User: The target is a nuclear transport factor 2 family protein from Actinomycetes.

Target sequence: MTTTEIQNTERVTKIFEAFGRGDVAYILDQLADDARFVSHLDPVVPWAGEFSGKDNVARFFQALGGSVDVTDHPVNAVVAQDDTVVAMGDVSFSVRETGKIGSSSWVYIFKLANGQVHSYDQFNDPGLAEAFR

Starting binder: MSKEGELFKLFKEVVNELVEKQKDGKEFLKEAVDAYMDYGITEEEKDIEEAIKKLKKIKKKLKK

All structures and binding effects here are predicted from modelled interfaces, not measured.

What do the binder swaps G5->N and L18->A do in the first round?

Model: The variant is predicted to bind much more weakly, so the start remains the baseline. In helix 1, N5 rests against target P126, which glycine only grazes, but A18 loses leucine's light touch on target V79. Binder L29 also loses target A80 and its backbone hydrogen bond to target Q81, so a large side chain at 18 may help position helix 2.

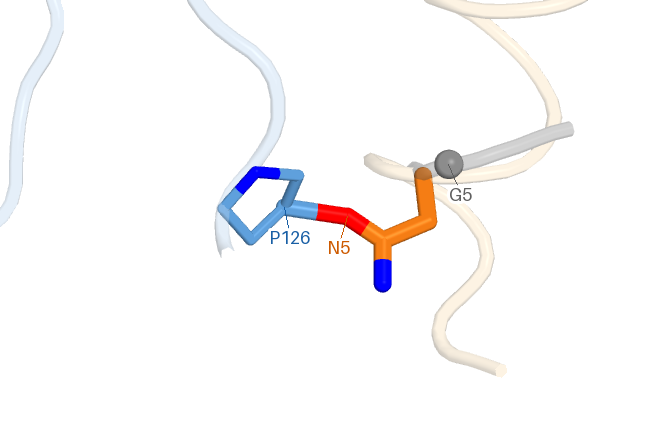
G5->N beside target P126, with the old side chain gray, the new one orange and the target blue. Each close-up shows one of several predicted models, with close polar atoms joined by dashes; only those that persist from model to model count as bonds in the text.

User: What about V15->I and L18->M?

Model: This pair is predicted to bind more tightly and becomes the baseline. I15 keeps valine's contacts with target V86 and M88, while M18 makes no lasting contact. Isoleucine's extra carbon may fill that hydrophobic patch better, though neither swap is tested alone.

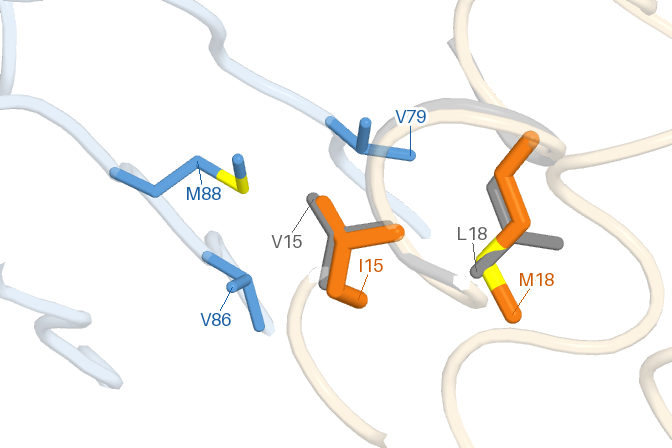
V15->I and L18->M near target V79, V86 and M88.

User: And K23->V with F28->E?

Model: Predicted binding is much weaker, so both are dropped. Loop position 23 engages the target in neither form, and E28 loses phenylalanine's faint contact with target Q81. Binder N16 and L29 lose packing too, suggesting that the swaps disturb how the helices sit.

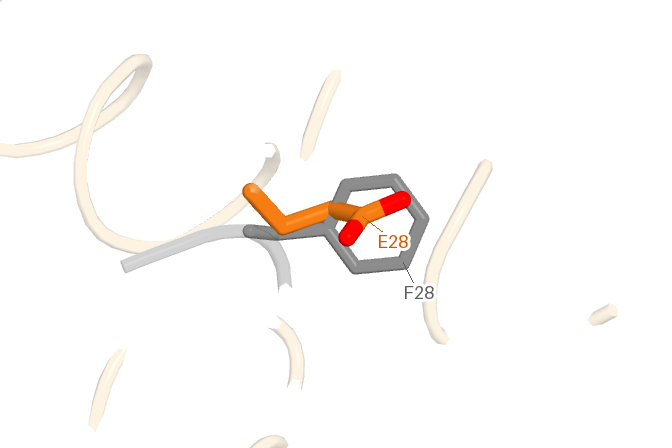
F28->E, with no target residue near enough to draw.

User: How do F8->Y, I15->R and V33->L fare?

Model: The design is expected to bind far more weakly, and the baseline stands. It has no reliable placement, so its contacts are unknown. Arginine may be a poor partner for target V86 and M88, but the added hydroxyl at binder position 8 or the larger leucine by target I109 could also interfere.

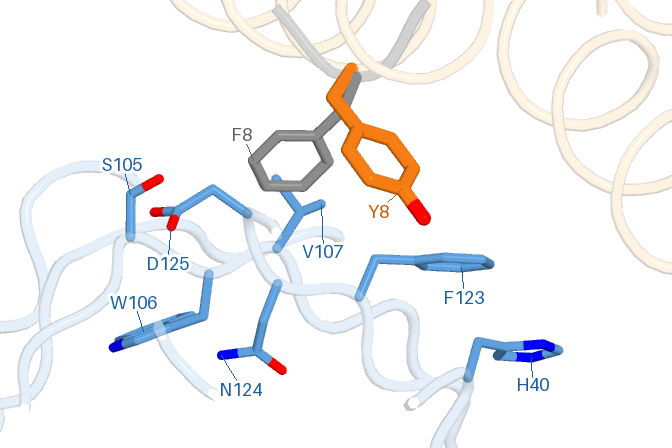
F8->Y overlaid on the earlier pose, near target W106, V107 and F123.

User: What happens with F8->L, K12->S and V19->F?

Model: These helix 1 swaps give much weaker predicted binding and are discarded. Binder F8 spans target S105 to V107 and F123 to D125, whereas leucine loses S105, W106 and F123. Serine keeps target M88 but lacks lysine's contact with V107 and hydrogen bond to S105. F19 packs against target A77 and V78, apparently without compensating.

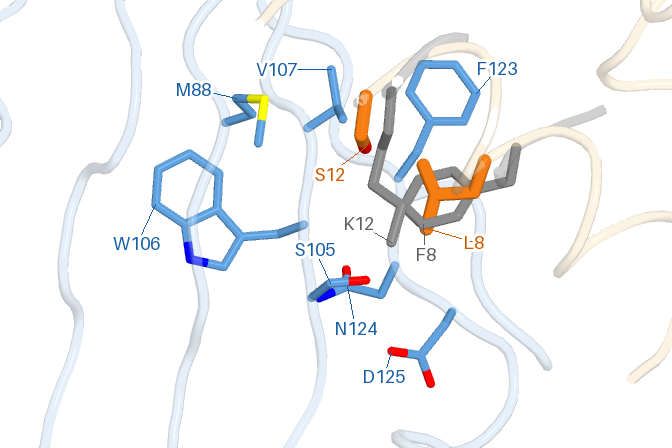
F8->L and K12->S near target M88, S105, V107 and F123.

User: What about N16->Q, E27->N and M37->L?

Model: The binder is predicted to bind more tightly, and all three join the baseline. Each keeps its target partners: M88 for Q16, a backbone hydrogen bond to Q81 for N27, and I109, D121 and F123 for L37. Binder K26 even loses a backbone hydrogen bond to target Q81, so the contacts do not explain the gain.

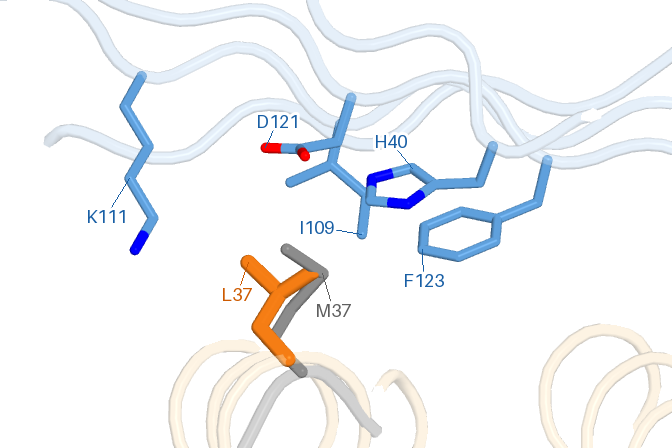
M37->L beside target I109, D121 and F123.

User: And F28->Q with L37->R?

Model: Modelled binding is much weaker, so neither is kept. Position 28 still only brushes target Q81. R37 retains target I109 and F123 and forms a salt bridge with D121, but it sits near the positive K111. That repulsion, or losing the binder's ring at 28, may outweigh the bridge.

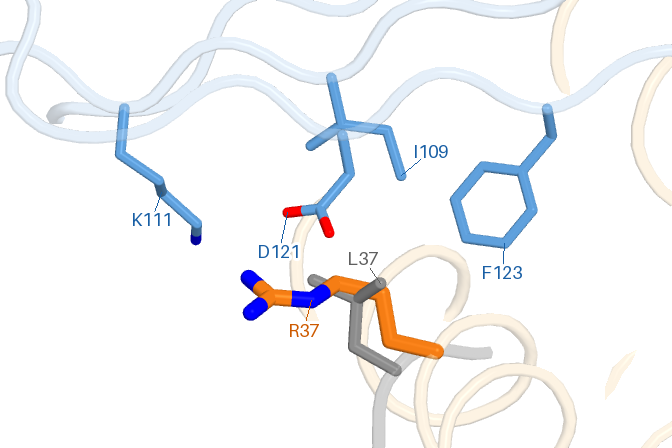
L37->R among target I109, K111, D121 and F123.

User: What do F11->R and K12->E do?

Model: The variant is predicted to bind far more weakly and is set aside, with no dependable pose. In the baseline, F11 covers target V107 and I109, while K12 lies along target M88 and V107 and hydrogen-bonds to S105. The swaps plausibly bring charges too close to this hydrophobic surface.

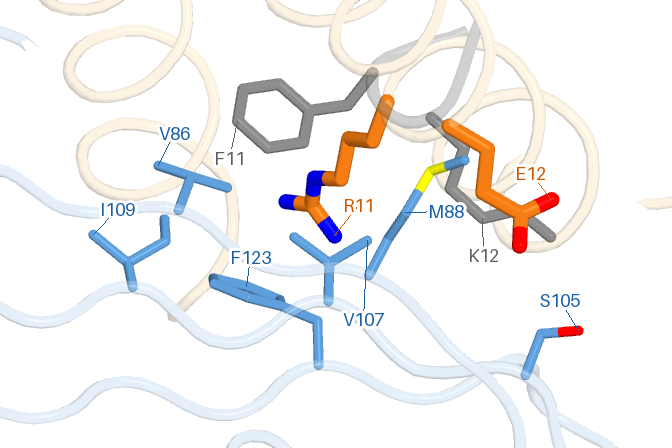
F11->R and K12->E near target M88, S105, V107 and I109.

User: How about F8->K, K26->V and K30->Q?

Model: Much weaker binding is predicted, leaving the baseline unchanged. The binder's placement is uncertain, but lysine cannot reproduce its F8 ring, and valine cannot keep its K26 salt bridge to target E5. The part played by Q30 is unclear.

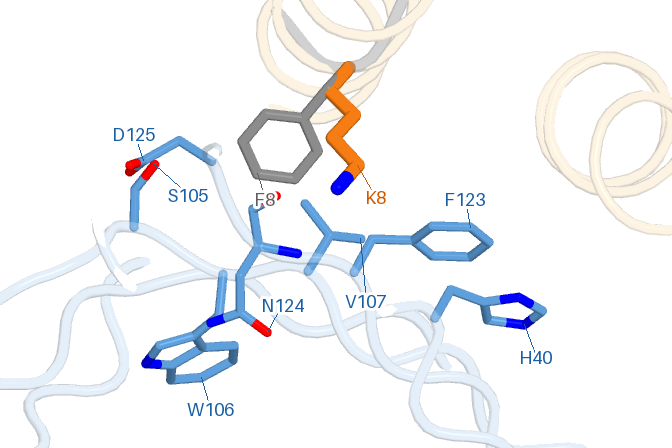
F8->K overlaid on the earlier pose, near target W106, V107 and F123.

User: And a round with F8->Y, V19->I and L29->K?

Model: This design is computed to bind much more weakly and is not kept. Y8 gains hydrogen bonds to target S105 and W106 but stops packing against V107, while I19 sits more snugly on target A77 and V79. K29 merely grazes target Q81, giving up leucine's backbone hydrogen bond there and its seat on V79, A80, T84 and V86, a likely cost.

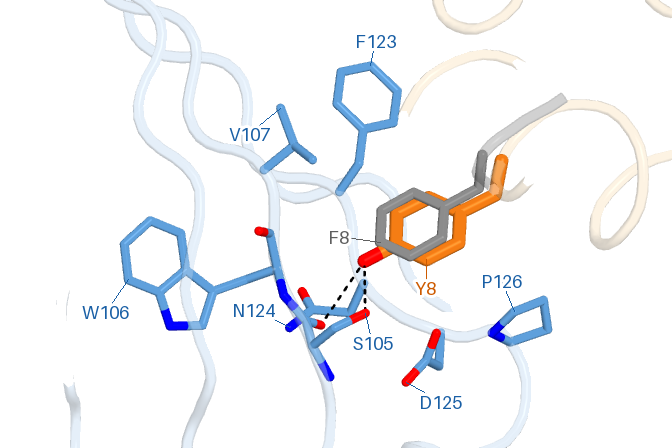
F8->Y beside target S105, W106, V107 and F123.

User: What comes of G5->E, I41->T and T42->S?

Model: Tighter binding is predicted, making this the baseline. Binder E5 reaches target P126, where glycine has no stable contact, and binder F11 gains target V86. T41 keeps isoleucine's contacts with target H40 and F123, and loop position 42 stays uninvolved. The added packing may help, although N5 also reaches P126 in a variant predicted to be much weaker.

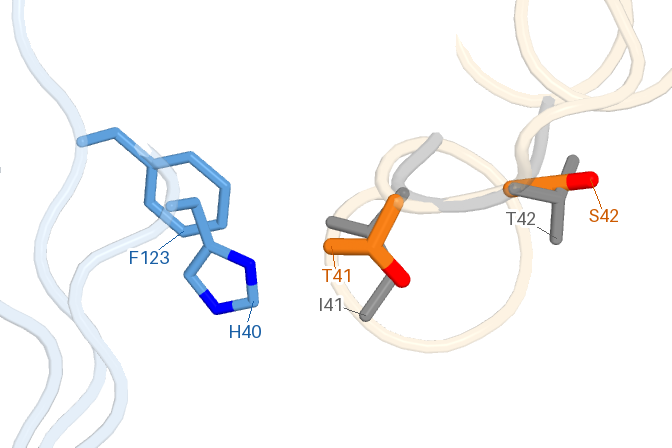
I41->T and T42->S, shown with target H40 and F123.

User: What about Q16->F, K26->M and K30->N?

Model: The binder is expected to bind much more weakly, so these are dropped. F16 still meets target M88, while M26 trades the salt bridge with target E5 for contact with V79. N30 loses lysine's packing on target Q81 and D82, and binder positions 27 and 30 both lose backbone hydrogen bonds to Q81. This probably loosens the start of helix 2.

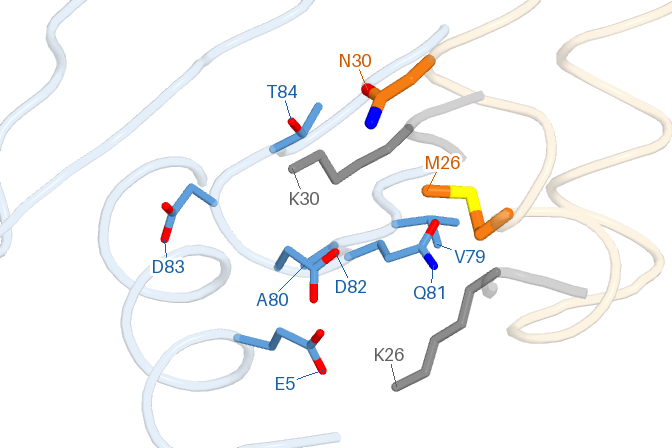
K26->M and K30->N near target E5, V79, Q81 and D82.

User: And F8->K with L37->A?

Model: Predicted binding is far weaker, and the baseline holds. No trustworthy pose emerges. Binder F8 and L37 normally meet target F123 from different helices, so a charge at one and a small side chain at the other may undermine both.

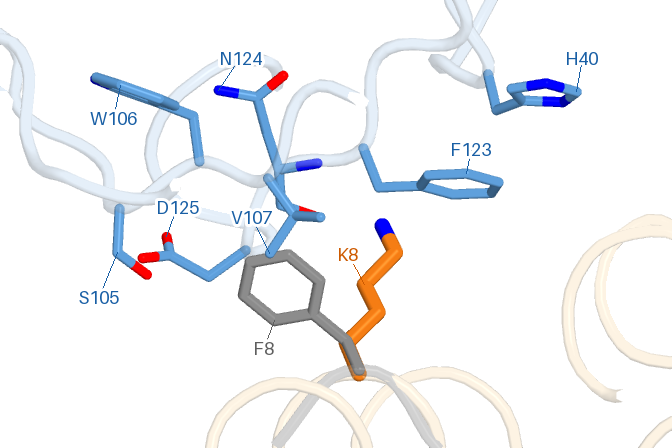
F8->K overlaid on the earlier pose, near target V107, F123 and D125.

User: How do V19->L, V33->A and L37->H turn out?

Model: The variant is modelled to bind much more weakly and is discarded. L19 packs against target V79, but A33 loses target T84 while keeping I109. The more polar H37 leaves target I109 and F123 and only skims D121. A new salt bridge from binder D34 to target K111 seems not to offset this, especially with binder K30 now near that same positive charge.

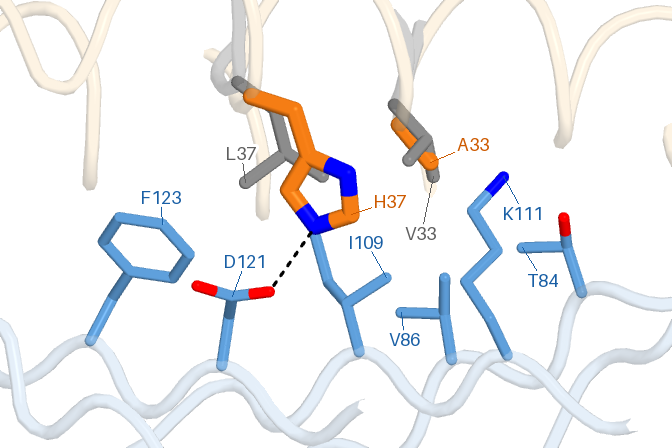
V33->A and L37->H near target T84, I109, D121 and F123.

User: What about F8->L, D34->E and T41->W?

Model: The prediction is much weaker binding, so none carries forward. L8 only brushes the site that phenylalanine fills, E34 loses a faint contact with target K111, and W41 meets the same target residues as threonine. Binder K30 gains a salt bridge to target D82, but the lost ring at 8 may matter more.

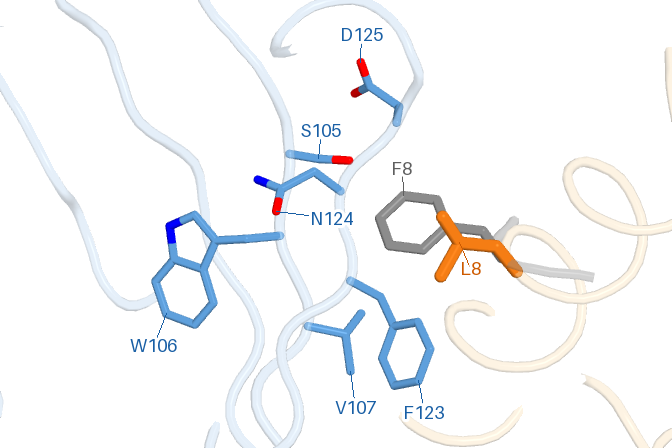
F8->L beside target V107, F123, N124 and D125.

User: And F8->Q, K26->I and L29->P?

Model: This design is predicted to bind far more weakly and is dropped, its position on the target unresolved. It removes the binder's ring at 8 and the charge that pairs with target E5. Proline also lacks leucine's reach and backbone NH, and may distort helix 2.

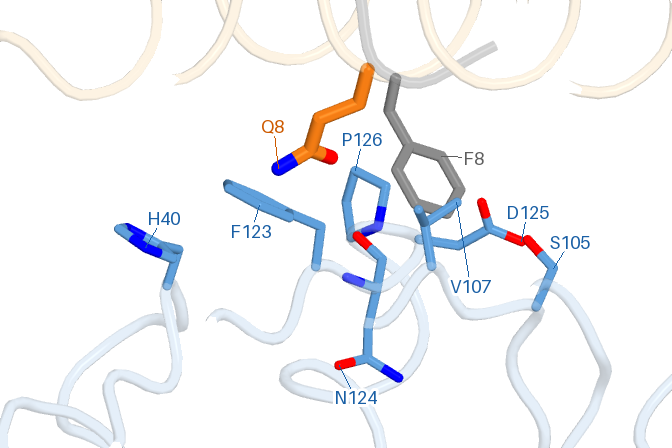
F8->Q near target V107, F123 and D125.

User: What do F28->G, L29->M and Y36->F do?

Model: Computed binding is much weaker, so the baseline stays. The contacts hardly explain it: M29 keeps leucine's partners, F36 adds target I109 to F123, and G28 loses only a light touch on target Q81. Glycine may destabilize helix 2, or binder F28 may support the fold.

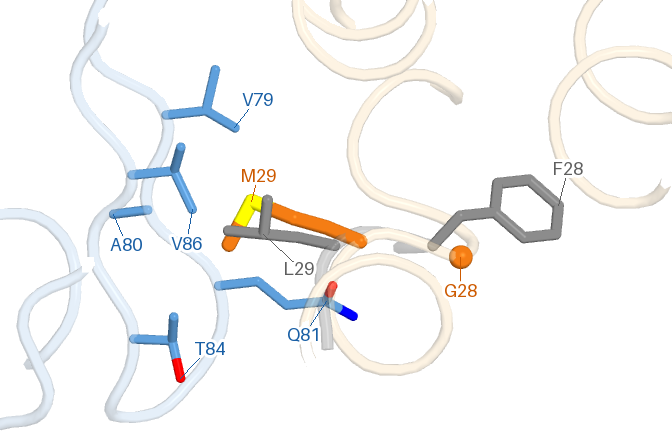
F28->G and L29->M near target V79, Q81 and V86.

User: Which design is best overall?

Model: The current baseline, which is predicted to bind much more tightly than the start. It carries G5->E, V15->I, N16->Q, L18->M, E27->N, M37->L, I41->T and T42->S.

Final binder: MSKEEELFKLFKEVIQEMVEKQKDGKNFLKEAVDAYLDYGTSEEEKDIEEAIKKLKKIKKKLKK

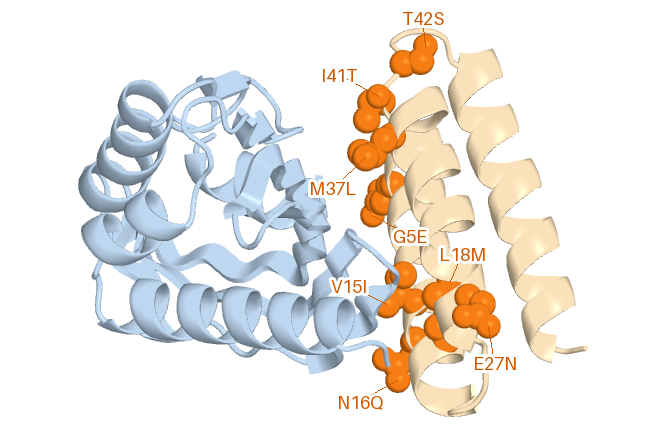
The final complex, with the target pale blue, the binder pale orange and the changed side chains as orange spheres.

User: What does this target want from a binder?

Model: The predictions favor hydrophobic side chains laid across the target's strands. On helix 1, that means phenylalanine at 8 against target V107 and F123, phenylalanine at 11 on target V86 and V107, and isoleucine at 15 on target V86 and M88. On helix 2, it means leucine at 29 by target V79 and V86, with valine at 33 and leucine at 37 around target I109.

Around that core, they favor binder K12 hydrogen-bonding to target S105, binder K26 pairing with target E5, and backbone hydrogen bonds from binder positions 27, 29 and 30 to target Q81.

They disfavor charged or smaller side chains in the hydrophobic core. Every variant replacing binder F8, F28 or L29 is predicted to bind much more weakly, even though F28 scarcely meets the target. Because the swaps always come in groups, each position's preference remains an inference.